A glutamate lies on a loop of the target, the intracellular sulfur oxidation protein DsrF from Oceanospirillales, at a site that mixes charged side chains with greasy ones. The starting binder was a nanobody that reached this site with all three CDR loops. Every structure and binding change here was computed, not measured.

Target: MASLCILSSHTPYGSTLVRDGIETLLVAASYDLDTALVALGPGILQLLKEQAPDALPGKNTSSMLMALELYGVESVYVCQEDLHEYGLTCEDLLIETKAIARSELAGLLSSFDHVLNF

Starting nanobody: QVQLQESGGGLEQPGGSLRLSCATSGVSLRFDEIGWYRQAPGKQRELVATFIHGNVAKYADFVEGRFTISRDNAKNTVYLQMNGLRPEDTAVYYCHAEKSSSWSGEINNYWGQGTQVTVSS

The two are predicted to dock like this:
């Protein structure tokens, strides 16, 4: 079974990169690929629980993130050091994630057949 | 179903070498951890060496640099090169893999049937 990781490293604000990455992930999962999302740096911000009024682009992305399990995405990883730099824990995030150390990222990424950076 | 099949055990003299192999098969072979445990008669099963997230090796203190874990992803096989064998290394060696998903919180553990390593004294 082919495997695909979406590596999301850009802010969800001011561009469509984050949305494009999540859409790619959902399409790949719908074709039964072994899929995961890895969020780094500003890409972690897409995972924050909603704290603002509706009608923002981030809300649309949040709905897609909550659908990841339904589409068969196996795991969502976040860089532990980046979480700490934002003062966050996994409990602050919209969906269930696995925290992974920065030193372990290269090993994780190399375990996938394909990695796409958004 | 995930299956783990060990091979390469046997009888050796102190100071000798053995190479253990663990062939993995099944679906979804990307594991959170994969490696080796051992169990001597009358003792609890203990970690020997494992890969964390595919490529980061961790070793038990008693290994003291004598064993090396490695893998061949094309063959879905994990190896344990055992050098400088001692009588206290006599045990059944088990391949172990661990896998979880973000959503359920359930951790699945997979074990092989084990391969005997005997180091004569």

Residues are numbered sequentially along each chain, not by an antibody scheme. Mutations are always in the binder, and the residues they touch are the target's.

The first mutant combined R30Y and W103G. In CDR1, R30 formed salt bridges with D34 and E74 (that loop glutamate) and rested on S111 and F112. In CDR3, W103 lay against L68, E69, V73, E74, V76 and I95 and hydrogen-bonded to the target's backbone. It seems that the pair was highly unfavorable to predicted binding. No reliable pose emerged, perhaps because a charge and a large ring went at once.

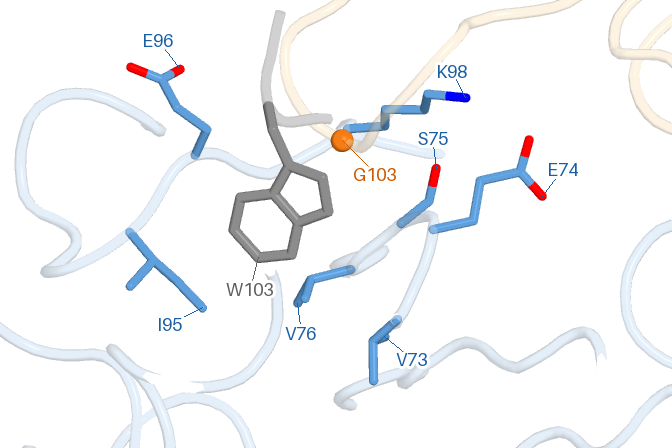
W103G laid onto the earlier pose near V73, E74, V76 and I95, with the old side chain gray, the new one orange and target residues blue. In every panel, a dashed line is a polar contact in that particular model; the text follows the consensus of the predictions, so the two can differ.

Next came S28T and S102R. S28 only grazed D34 and E74, while S102 hydrogen-bonded along the backbone from E74 to V76. The computed outcome: a less stable complex. Placement was uncertain, but arginine may be hard to fit so near the target's backbone.

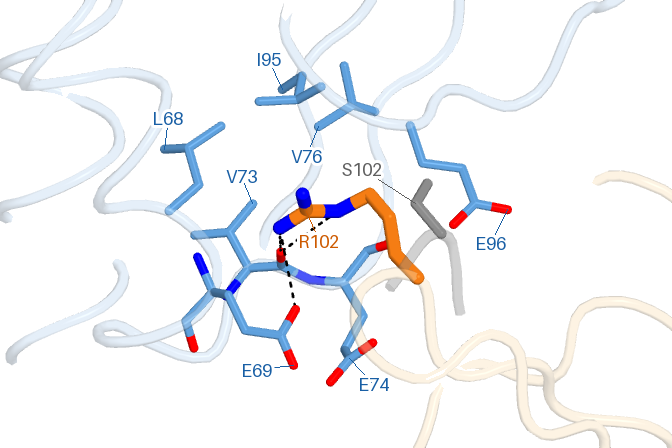
S102R near the target's V73, E74 and V76.

R30M alone replaced the partner of D34 and E74 with a long, neutral side chain. Swapped into the current lead, still the starting design, it impaired predicted binding. With no dependable pose to inspect, the lost charge is the likeliest explanation.

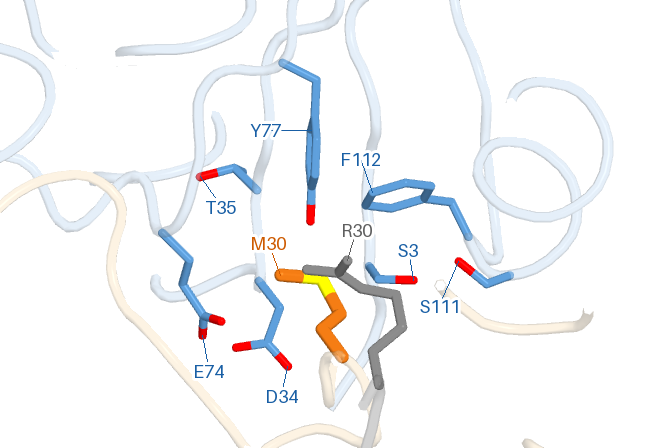
R30M near the target's D34, E74, S111 and F112.

R30H changed the same arginine, alongside S100D at a CDR3 serine that hydrogen-bonded to K98. Bottom line: poorer predicted binding. The model settled on no pose. Aspartate might suit a nearby lysine, but histidine is shorter than arginine and mostly neutral.

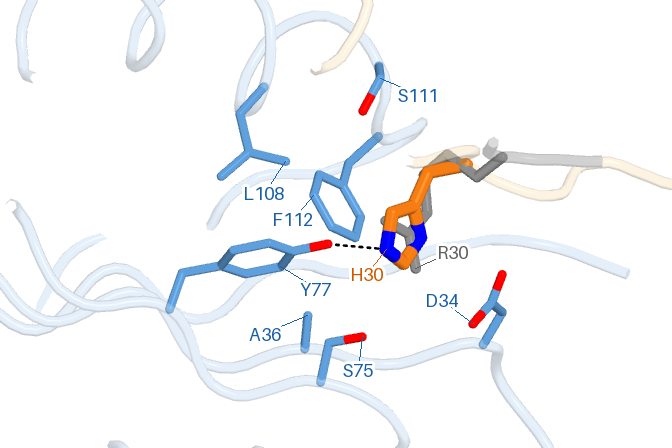
R30H near the target's D34, S111 and F112.

R30K kept the charge facing D34 and E74, while S100L removed the hydroxyl beside K98. These also seemed unfavorable to modelled binding, and the pose was unresolved. Lysine may be no substitute for arginine's broad tip, though the leucine could equally be responsible.

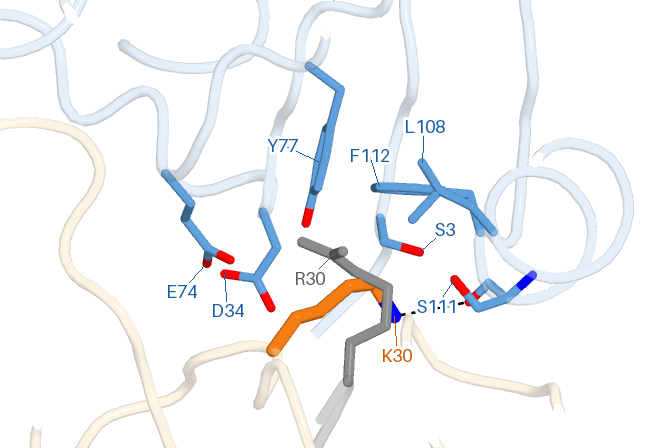
R30K near the target's D34, E74 and F112.

S28H and S101N changed a serine that brushed D34 and E74 and another that leaned on E74. The predicted outcome: a more stable complex, which became the current lead. Both new side chains touched the target only lightly, so their contacts don't explain the gain. Nearby, the binder's R30 lost its bridge to E74 but gained hydrogen bonds to S111.

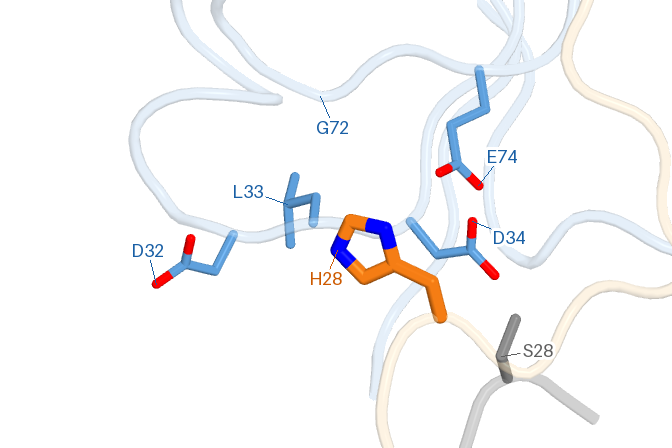
S28H near the target's D32, D34 and E74.

L29A shortened a CDR1 residue with no steady target contact, and G105L enlarged a CDR3 glycine that skimmed E96. Swapped into the current lead, they weakened predicted binding. No trustworthy pose resulted, and either may have disturbed the shape of its loop.

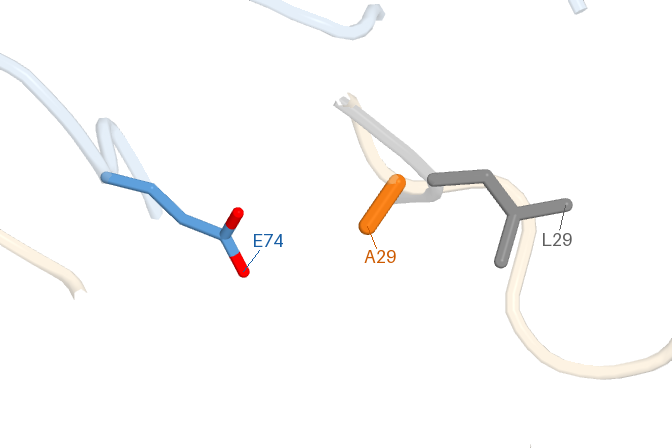
L29A with the target's E74.

W103K replaced the ring that now touched L65, M66, L68, E69, E74 and I95. Bottom line: far poorer predicted binding. The mutant could not be placed reliably. Despite the nearby glutamates, this patch probably wants a broad nonpolar surface more than a positive charge.

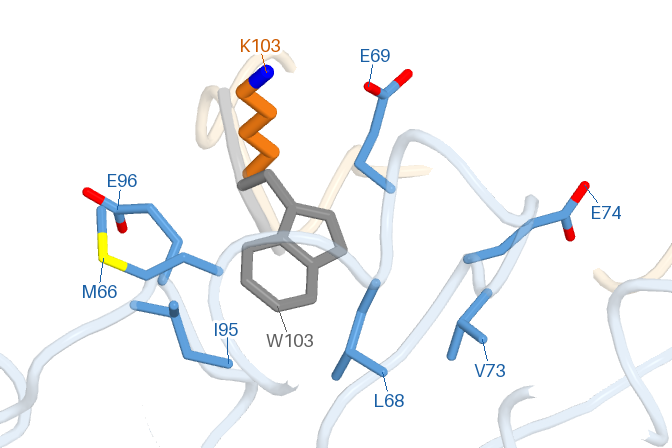
W103K near the target's M66, L68, E69, E74 and I95.

L29W enlarged the noncontacting leucine, and K99R changed a CDR3 lysine that was salt-bridged to E74. It seems the combination was unfavorable to computed binding. The pose was uncertain, and since arginine keeps the charge, added bulk at either position is a possible cause.

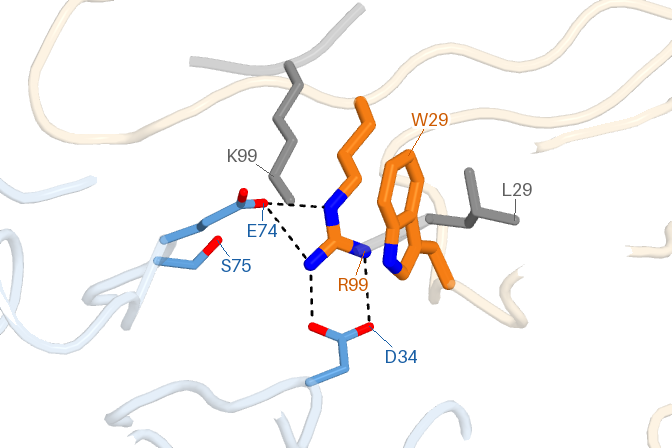
K99R and L29W with the target's D34, E74 and S75.

N55M replaced a CDR2 asparagine that touched G107 and S111 and hydrogen-bonded to S110. It came with S102I, at the serine bonded to the backbone of E74, V76 and E96. The predicted outcome: essentially unchanged stability, so neither was kept. M55 touched only G107, while I102 held a backbone bond to E74 and nestled against V76, E96, T97 and K98. New packing may have offset lost hydrogen bonds.

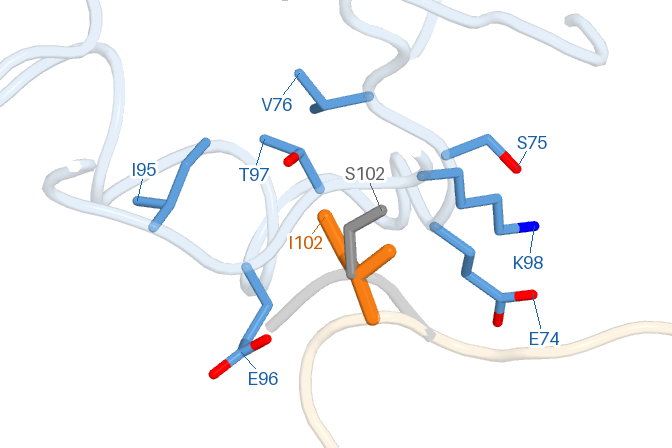
S102I near the target's E74, V76, E96, T97 and K98.

R30G and D32G stripped two CDR1 side chains, the arginine paired with D34 and the aspartate paired with K98. In the current lead, they severely impaired predicted binding. No convincing pose remained, plausibly because the salt bridges vanished and the loop loosened.

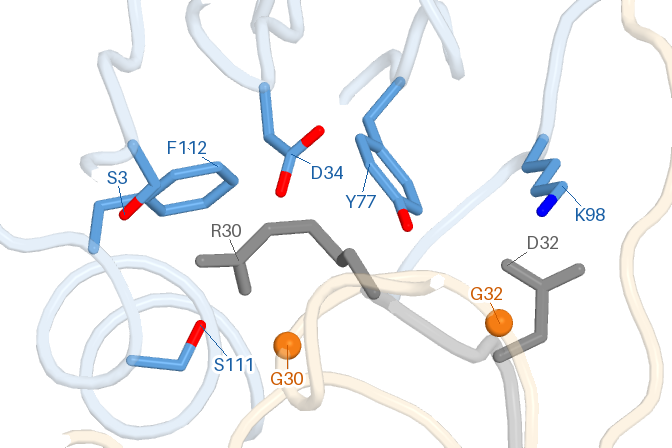
R30G and D32G near the target's D34, K98, S111 and F112.

K99N removed the charge facing E74, while S102R again put arginine at the backbone-binding serine. Bottom line: much poorer predicted binding, without a credible pose. Crowding at position 102 would fit both mutants carrying that arginine, although neither isolated it.

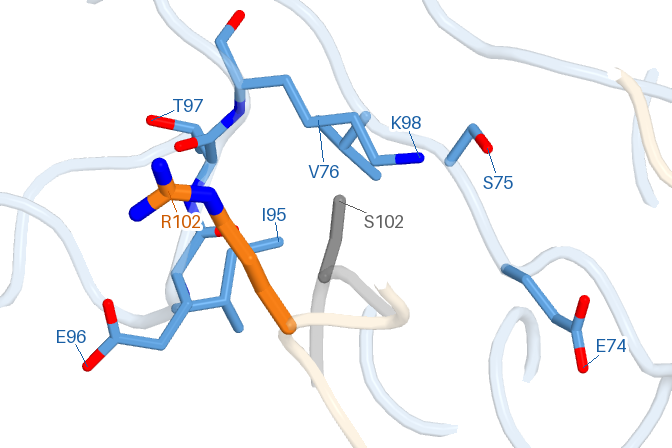
S102R laid onto the earlier pose near the target's E74, V76 and E96.

H53F changed a CDR2 histidine resting on I100, and S104H a CDR3 serine with no lasting contact. Together they seemed favorable to predicted binding, and both entered the current lead. F53 lay against E104, G107 and L108, while H104 made a backbone hydrogen bond with E96. A nonpolar ring plausibly suits that helix face, but either mutation could have helped.

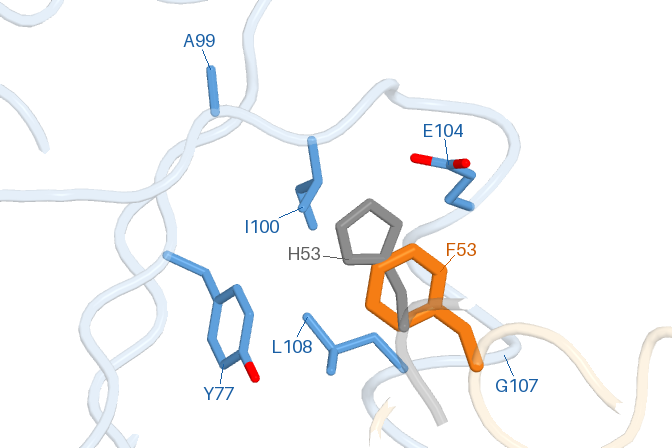
H53F near the target's I100, E104, G107 and L108.

K99L removed a lysine now bridging D34 and E74, and W103F shrank the ring lying on L68, V76, I95 and their neighbors. The computed outcome: a more stable complex, and both were carried forward. The pose shifted. L99 made no steady contact, F103 sat on E69, E74, S75 and V76, and the binder's R30 gained a salt bridge with D34. The lysine's bridges were evidently dispensable here, and the gain may reflect the new seating.

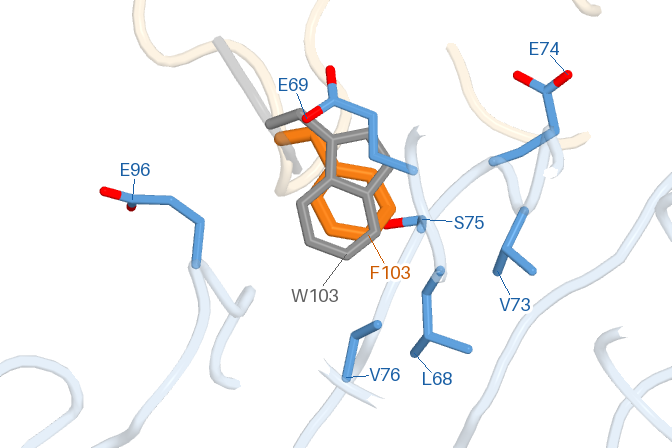
W103F near the target's E69, E74, S75 and V76.

F31Y added a hydroxyl to a CDR1 ring that touched D34, A36, E74 and F112, while F103Q replaced the ring on E69 and E74 through V76. Swapped into the current lead, they sharply reduced predicted binding. No clear pose was found. Losing the ring at 103 fits the glycine and lysine results, though the hydroxyl may also have been hard to bury.

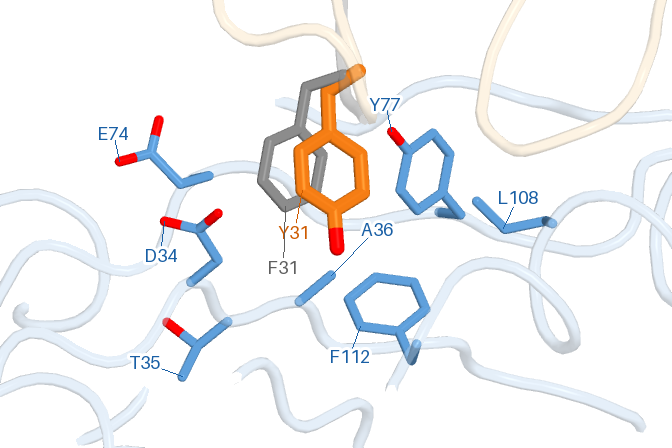
F31Y laid onto the earlier pose near the target's D34, A36, E74 and F112.

F103W alone restored tryptophan where phenylalanine touched E69, E74, S75 and V76. Bottom line: improved predicted binding, so it was kept. W103 reached L68 and E96 and hydrogen-bonded to the backbone of V73 and E74. Its larger ring and NH group probably explain the advantage, which suggests that K99L drove the earlier paired gain.

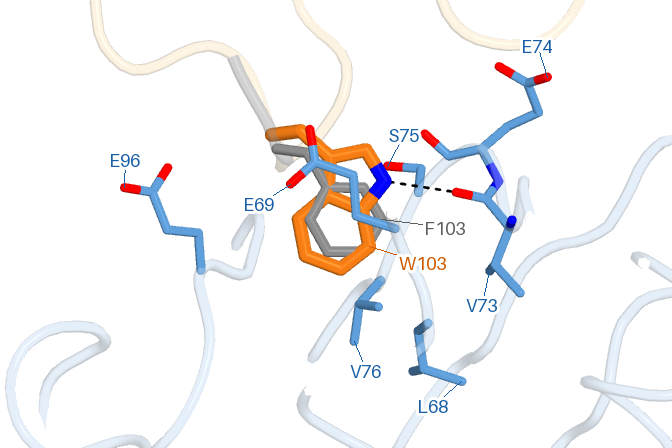
F103W near the target's L68, E69, V73, E74 and V76.

That mutant was the best overall, carrying S28H, H53F, K99L, S101N and S104H. It was predicted to bind far better than the start, with moderate confidence in the modelled interface.

Final nanobody: QVQLQESGGGLEQPGGSLRLSCATSGVHLRFDEIGWYRQAPGKQRELVATFIFGNVAKYADFVEGRFTISRDNAKNTVYLQMNGLRPEDTAVYYCHAELSNSWHGEINNYWGQGTQVTVSS

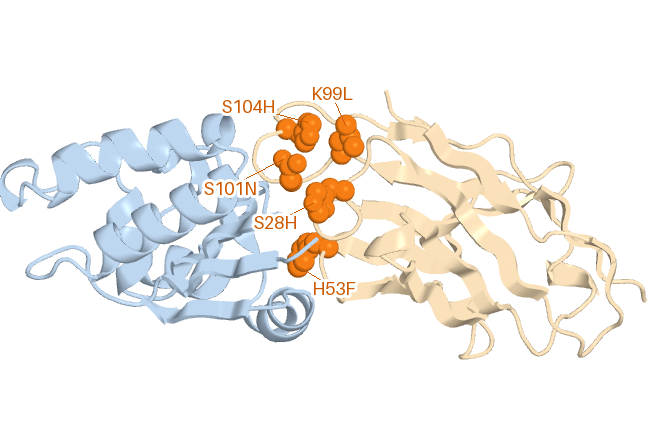
The final complex, with the target pale blue, the binder pale orange and side chains that differ from the start as orange spheres.

For this target, the predictions most clearly favor tryptophan at binder position 103, covering the target's L68, E69 and V76 and bonding to the backbone nearby. They also favor arginine at 30, between the target's D34, S111 and F112, since every mutant replacing it fared worse.

With less certainty, they favor phenylalanines at binder positions 31 and 53, against the target's F112 and L108 respectively, histidine at 28 beside the target's D34, and leucine over lysine at 99. Binder position 102 appears to suit serine or isoleucine along the target's backbone. They argue against arginine there, against losing the ring at 103, and against assuming that every nearby acid needs a positive partner.